The binder covers a largely helical surface of the BofC protein from Brevibacillus fluminis, where hydrophobic and small polar side chains lie beside a loop bearing charged residues.

Target sequence: MLTAGVTTYVMTNTKETMFSLPSLPQLLTGQKPAPVKAKVTELVLAHTYLCGSRDEERKPVLNDSIDKMLGDYAGWEIIGYQNGKLMLLKRENDISPLCKENGYFGINEDDILTLFNGMPKEKQVIQTYYPINTSRMEAGLPKEEVEALKKGIRIRDLAEYNSVLSTFVHFQADGTVSGGH

The starting design is a 64-residue minibinder that meets this surface with two helices: QRENIELEYYKAKLKFFLRKYKRYEKRFKENGGKDDDDRERFKFFMRLFLIFLYLYKKEKRKQQ

Modelled complex:
């Protein structure tokens, strides 16, 4: 939902923000809304990563205003506030530590290129990407390379992650569900 | 033609993966051939280089 909404979020947020913001005459007259003095007792710091995983960290806080937290966490997005818990999100332009530590590309039961947490045989799915035309791949690659993907290709960083995705897209099955290959 | 675009794409991938392979192979040798991370990385990029070399040769034969 959040990932699918980057452009939609901005456009939707812009429309809602324009509708929900103090009117332009309020700003021009110098009349300011009362400051929000909600207390913050805990930060929930969430990361989203390009590989689809997410993590959270919770921290107690000593300062007690949202305005101060916004200053200290410039660049983070507020995604919620409830019961003294301020929820912040940072969208990382990298794969997660989990994906770096234990990421393997392979093929799932539906012949979809899939990133796994651990070897593909353990079936711990992190993210799916695109269907593979296995007949074309088996005809187009040496047998050992096809077997390596089925067994699991370890990736360790963003460059390796992107390299696997861009390599096997050449064997992507047609997106037309009725067409068949 | 679109087939020429495919060959240029494969060549670009070959150049990229060869550079990565050579970079990590050089690091591996400079570190005395003992760094497991460098070895795994140069093996990874060598594998991808060989895949695109195979694809390039196959596409070139199709365009005879």
């Amino acid at each position: 939902m959040l990932t699918a909404g980057v452009t939609t979020y901005v456009m939707t947020n812009t429309k809602e923000t324009m509708f929900s913001l103090p009117s332009l005459p309020q700003l021009l007259t110098g009349q300011k809304p009362a400051p929000v003095k909600a207390k913050v007792t805990e930060l929930v710091l969430a990361h989203t990563y390009l590989c689809g995983s997410r993590d959270e960290e919770r921290k107690p806080v000593l300062n007690d205003s949202i305005d101060k937290m916004l200053g200290d966490y410039a660049g983070w997005e507020i995604i919620g506030y409830q019961n003294g818990k301020l929820m912040l999100l940072k969208r990382e332009n990298d794969i997660s530590p989990l994906c770096k530590e234990n990421g393997y590309f392979g093929i799932n039961e539906d012949d979809i290129l899939t990133l796994f947490n651990g070897m593909p045989k353990e079936k711990q799915v992190i993210q799916t990407y695109y269907p593979i035309n296995t007949s074309r791949m088996e005809a187009g690659l040496p047998k050992e390379e096809v077997e390596a993907l089925k067994k699991g290709i370890r990736i360790r960083d963003l460059a390796e992650y992107n390299s696997v995705l861009s390599t096997f897209v050449h064997f992507q099955a047609d997106g037309t569900v009725s067409g068949g290959h | 033609q679109r087939e020429n675009i495919e060959l240029e794409y494969y060549k670009a991938k070959l150049k990229f993966f060869l550079r990565k392979y050579k970079r990590y192979e050089k690091r591996f040798k400079e570190n005395g051939g003992k760094d497991d991370d460098d070895r795994e990385r140069f093996k990874f990029f060598m594998r991808l280089f060989l895949i695109f070399l195979y694809l390039y040769k196959k596409e070139k034969r199709k365009q005879q």

Every structure here is modelled, and each effect on binding comes from a calculation rather than a laboratory measurement. Each variant is compared with the template, the best design up to that point. Substitutions are always in the binder, and residues numbered above 64 belong to the target.

F17I replaces a ring in the binder's first helix that rests against the target's Ser163. Predicted affinity decreases, and the template is unchanged. The variant cannot be placed reliably on the target, but the shorter, branched isoleucine may cover less of this surface.

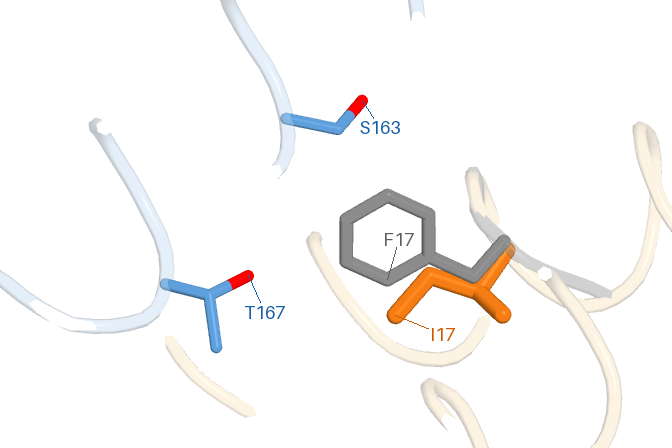
F17I laid onto the template's pose near Ser163 and Thr167, with the old side chain gray, the new one orange and target residues blue. In every panel, a dashed line is a polar contact in that particular model; the text follows the consensus of the predictions, so the two can differ.

R41Y changes a second-helix arginine that lies against the target's Arg156 and forms salt bridges with Asp157 and Glu160. Predicted affinity decreases sharply. No dependable binding arrangement emerges, plausibly because a neutral ring cannot supply the charge that these acidic residues pair with.

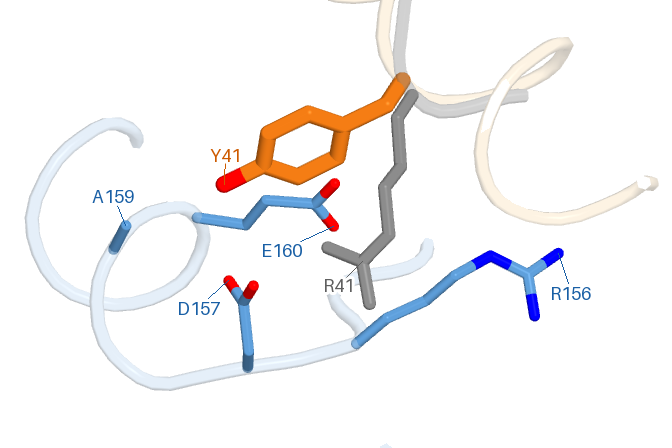
R41Y overlaid on the template's pose, with target residues Arg156, Asp157, Ala159 and Glu160.

R41Q puts a flexible, polar amide in place of the same salt-bridging arginine. The result is a large decrease in predicted affinity. The binder's placement is again uncertain, and the likely lesson is that hydrogen-bonding ability does not make up for the missing charge.

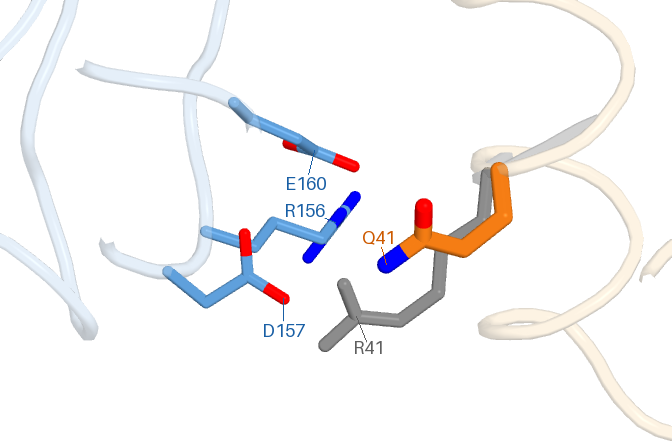
R41Q overlaid on the template's pose beside the target's Arg156, Asp157 and Glu160.

F16Y adds a hydroxyl to a first-helix ring that only grazes the target's Ser163. Predicted affinity increases, and this variant becomes the template. Tyr16 is just as marginal at the interface, so its own contacts do not explain the gain. Elsewhere, binder Tyr9 gains a hydrogen bond to the backbone of Ser166, while binder Ile51 loses contact with Thr167.

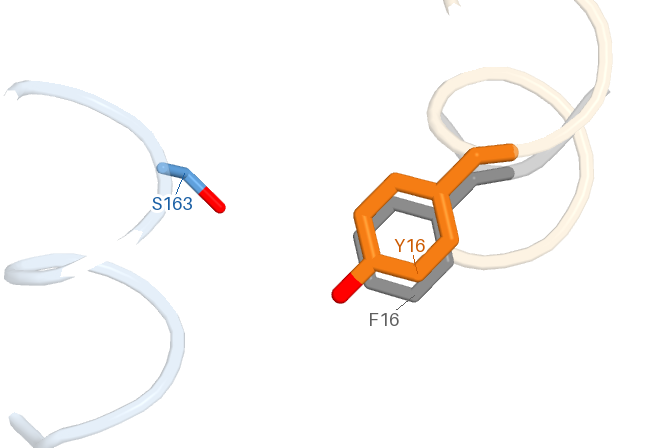
F16Y beside the target's Ser163.

R47N shortens a second-helix residue that leans on the target's Glu145 and forms a salt bridge with it. Predicted affinity decreases, so the arginine stays. Asn47 hardly reaches Glu145, which suggests that length and positive charge are useful here.

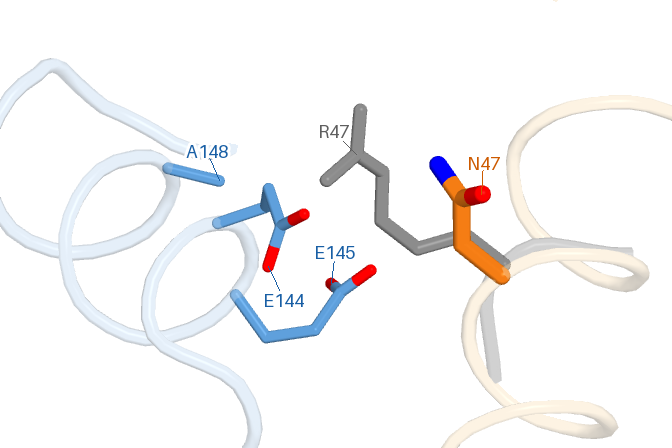
R47N with target residues Glu144, Glu145 and Ala148.

K20R exchanges one basic residue for another in the first helix, where the lysine brushes the target's Ala159. Predicted affinity is essentially unchanged, and the substitution is not kept. Arg20 only skims Asp157 and Ala159. Packing gained by binder Ile51 and Leu55 may offset losses elsewhere, including hydrogen bonds from Tyr9 and Tyr10.

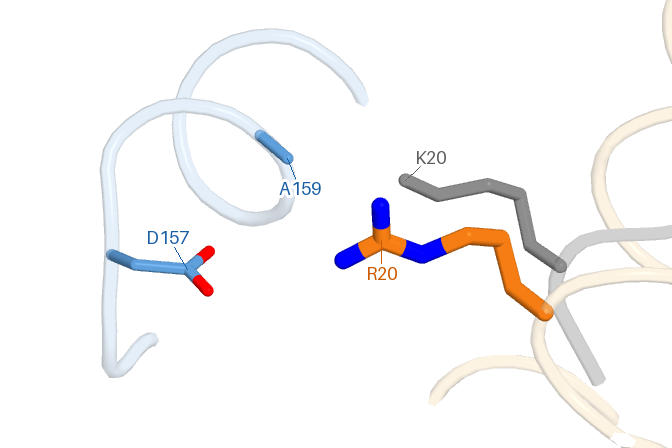
K20R near the target's Asp157 and Ala159.

L48S puts a small polar residue where a second-helix leucine sits against the target's Ser163. Predicted affinity decreases greatly. Ser48 makes no lasting contact with the target, and the hydrogen bonding of binder Tyr9 and Tyr10 also changes. Removing the leucine probably leaves a poorly filled space within the interface.

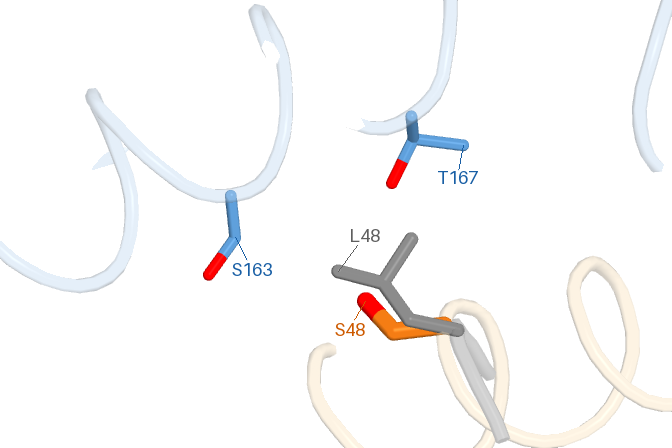
L48S facing the target's Ser163 and Thr167.

R41E reverses the charge of the arginine paired with the target's Asp157 and Glu160. A steep decrease in predicted affinity follows. The model gives no trustworthy placement, but repulsion between the new carboxylate and the acidic patch is a reasonable explanation.

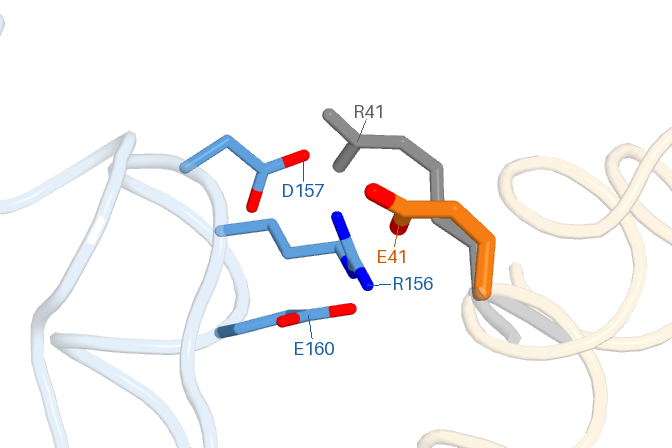
R41E with target residues Arg156, Asp157 and Glu160.

R41K offers the same acidic patch an amine in place of the arginine's guanidinium group. Predicted affinity decreases, though less severely than with tyrosine, glutamine or glutamate. Lys41 keeps the salt bridges but no longer lies against Arg156, and binder Phe44 loses contact with Ile153. Charge seems to provide much of the benefit, with arginine's broad, flat end adding to it.

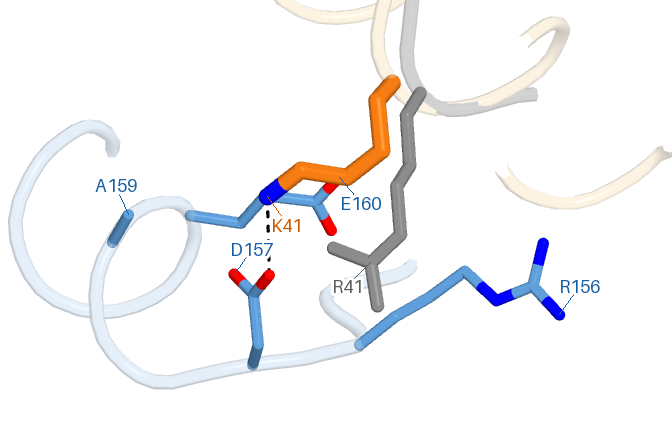
R41K among the target's Arg156, Asp157, Ala159 and Glu160.

I51L moves the branch point of a second-helix side chain that contacts the target's Glu145. Predicted affinity holds about level, and the template keeps isoleucine. Leu51 touches Leu141 and Pro142 as well as Glu145, but binder Tyr10 leaves His170 and Arg41 loses its salt bridge to Glu160. These changes may cancel out.

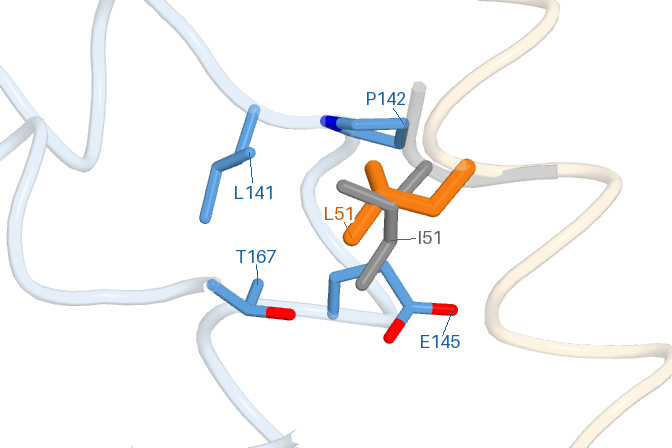
I51L with target residues Leu141, Pro142, Glu145 and Thr167.

Y9T removes the first-helix ring whose hydroxyl bonds to the backbone of the target's Ser166. Predicted affinity increases, making F16Y+Y9T the template. Thr9 has only a glancing contact with His170, while binder Phe52 now settles against that histidine and Tyr10 loses its hydrogen bond to it. The smaller residue may let the second helix sit better, although the contacts leave the cause unclear.

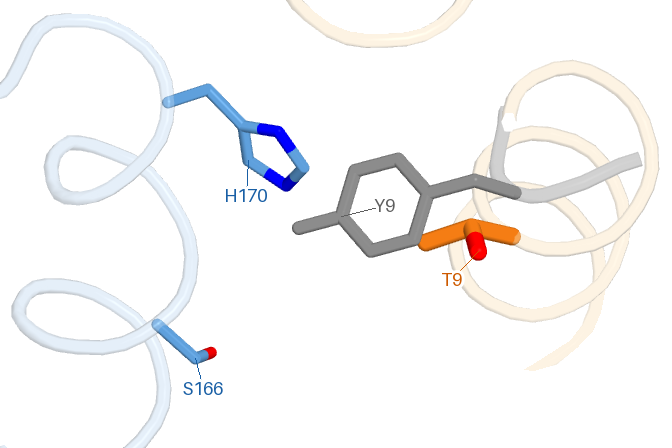
Y9T near the target's Ser166 and His170.

F44W enlarges a second-helix ring nestled among the target's Ile153, Ile155, Glu160, Ser163 and Val164. Predicted affinity decreases by a wide margin. The variant has no well-defined position on the target, perhaps because a site that fits phenylalanine closely has no room for an indole.

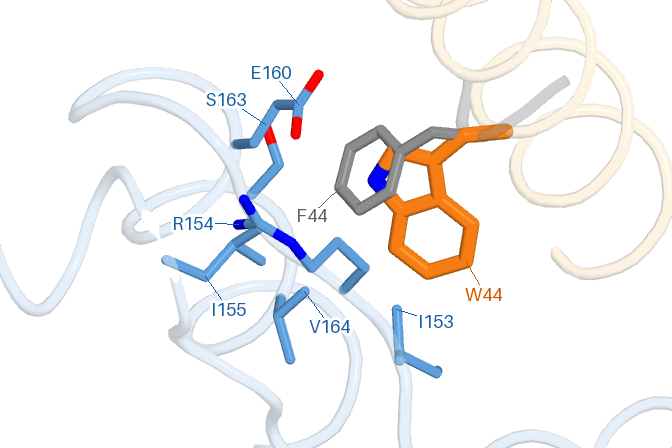
F44W laid onto the template's pose, with target residues including Ile153, Ile155, Glu160 and Val164.

K58E reverses a charge near the end of the second helix, where the lysine donates a hydrogen bond to the backbone of the target's Ala139. Predicted affinity increases, and the template becomes F16Y+Y9T+K58E. Glu58 forms a salt bridge with Arg136, and binder Ile51 gains contact with Phe168 and Phe171. These gains probably outweigh binder Glu40 losing touch with Arg156 and Arg41 lying close to that residue's positive charge.

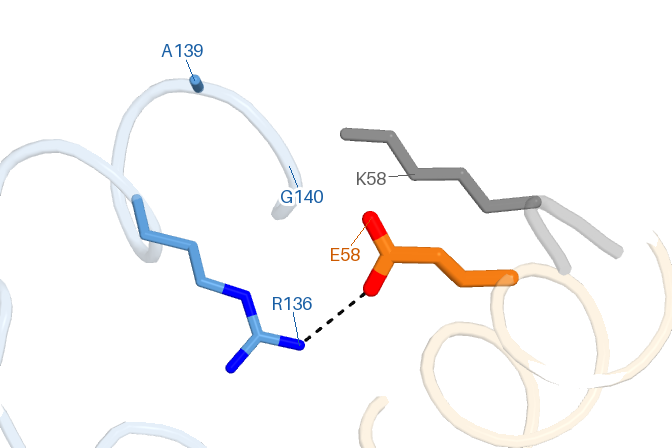
K58E beside the target's Arg136, Ala139 and Gly140.

R41N substitutes a short amide for the arginine that runs alongside the target's Arg156 and pairs with Asp157 and Glu160. Predicted affinity decreases sharply. Asn41 makes only faint contact with Arg156 and Glu160. Any relief from having positive charges side by side appears small next to the loss of the salt bridges.

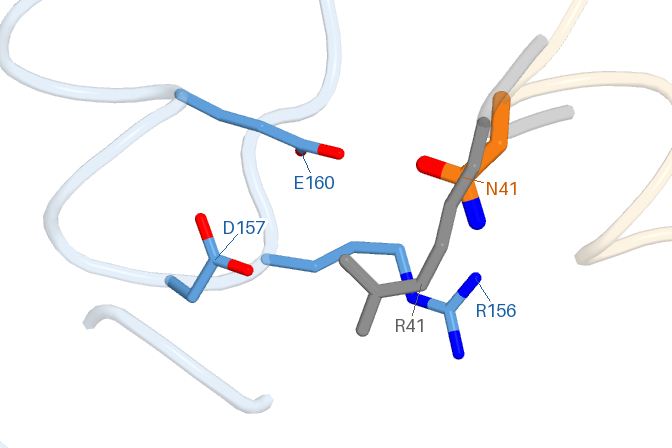
R41N with target residues Arg156, Asp157 and Glu160.

L48Y introduces an aromatic ring where the leucine meets the target's Ser163. There is a large decrease in predicted affinity. Tyr48 lies against Thr167 instead, and among other shifts binder Phe44 loses its packing with Ile153, as Arg41 does with Arg156. Taken with the serine variant, this suggests that the position needs a hydrophobic side chain that fills the space without displacing its neighbors.

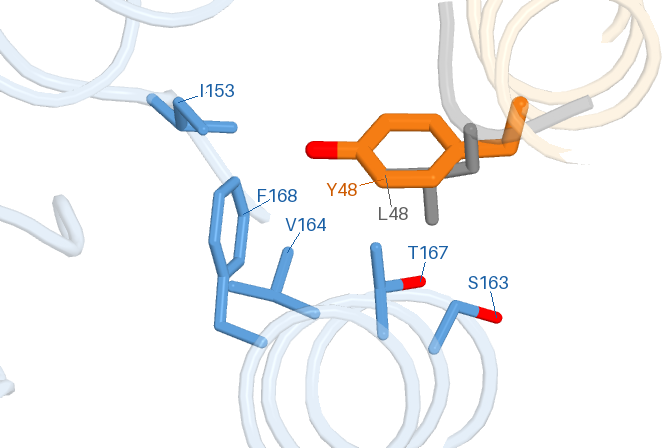
L48Y among the target's Ile153, Ser163, Val164, Thr167 and Phe168.

Y54F takes the hydroxyl off a second-helix ring that covers the target's Gly140, Leu141 and Phe171. Predicted affinity stays about the same, and tyrosine is retained. Phe54 touches the same residues, so the ring presumably does most of the work.

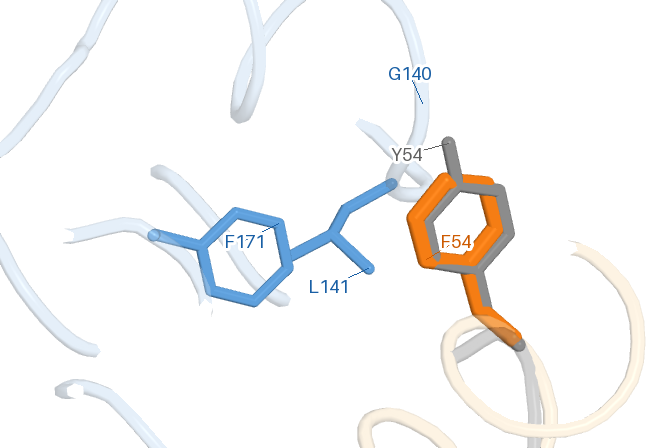
Y54F against target residues Gly140, Leu141 and Phe171.

E25Y replaces a first-helix glutamate that has no consistent contact with the target. Predicted affinity shows little change, and the template stands. Tyr25 does not engage the target either, which probably explains why so different a side chain matters so little.

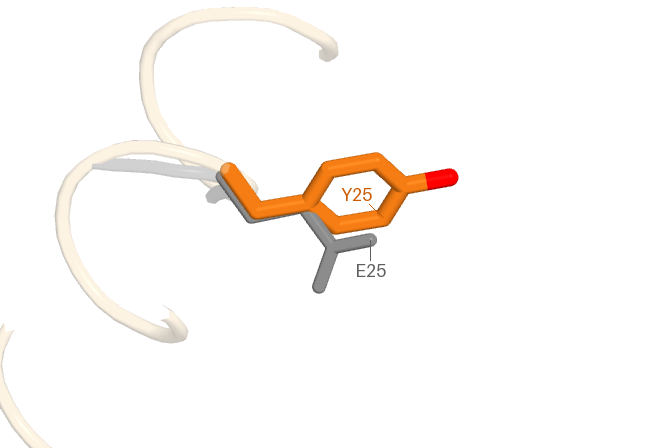
E25Y, with no target residue near enough to be drawn.

F45W enlarges a second-helix ring that rests on the target's Glu160. Predicted affinity increases, and the substitution is kept. Trp45 spreads across Ala159, Glu160 and Ser163, while neighboring binder Phe44 gives up its contact with Ser163. Unlike position 44, this site appears to have room for an indole and to benefit from the added coverage.

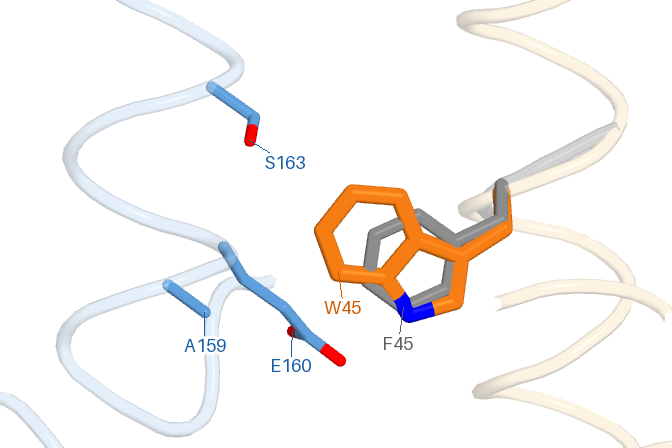
F45W with the target's Ala159, Glu160 and Ser163.

The best design overall is Y9T+F16Y+F45W+K58E, with a confidently modelled interface and a large increase in predicted affinity over the start.

Final sequence: QRENIELETYKAKLKYFLRKYKRYEKRFKENGGKDDDDRERFKFWMRLFLIFLYLYKEEKRKQQ

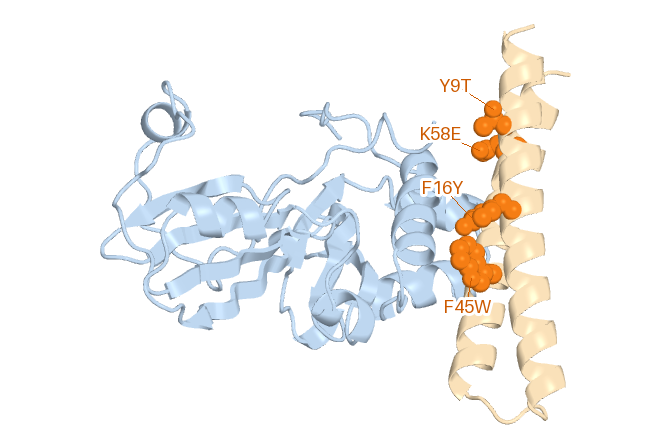
The whole final complex, with the target pale blue, the binder pale orange and the side chains that differ from the start as orange spheres.

The predictions favor a binder whose second helix presents a closely fitted hydrophobic face bordered by complementary charges. That face is best served by phenylalanine at 44 against the target's Ile153, Ile155 and Val164, leucine at 48 over Ser163 and Thr167, and tryptophan at 45. Position 51 accepts isoleucine or leucine, and 54 accepts tyrosine or phenylalanine. The preferred charges are Arg41 for the target's Asp157 and Glu160, Arg47 for Glu145, and Glu58 for Arg136.

On the first helix, the predictions prefer phenylalanine to isoleucine at 17 and, for less evident reasons, favor threonine at 9 and tyrosine at 16. Binder Tyr10, Lys13 and Phe52 also contact the target, but no variant tests them. The changes to avoid, given their large cost in predicted affinity, are removing or reversing the positive charge at 41, enlarging the ring at 44, and making 48 either small and polar or bulky and aromatic.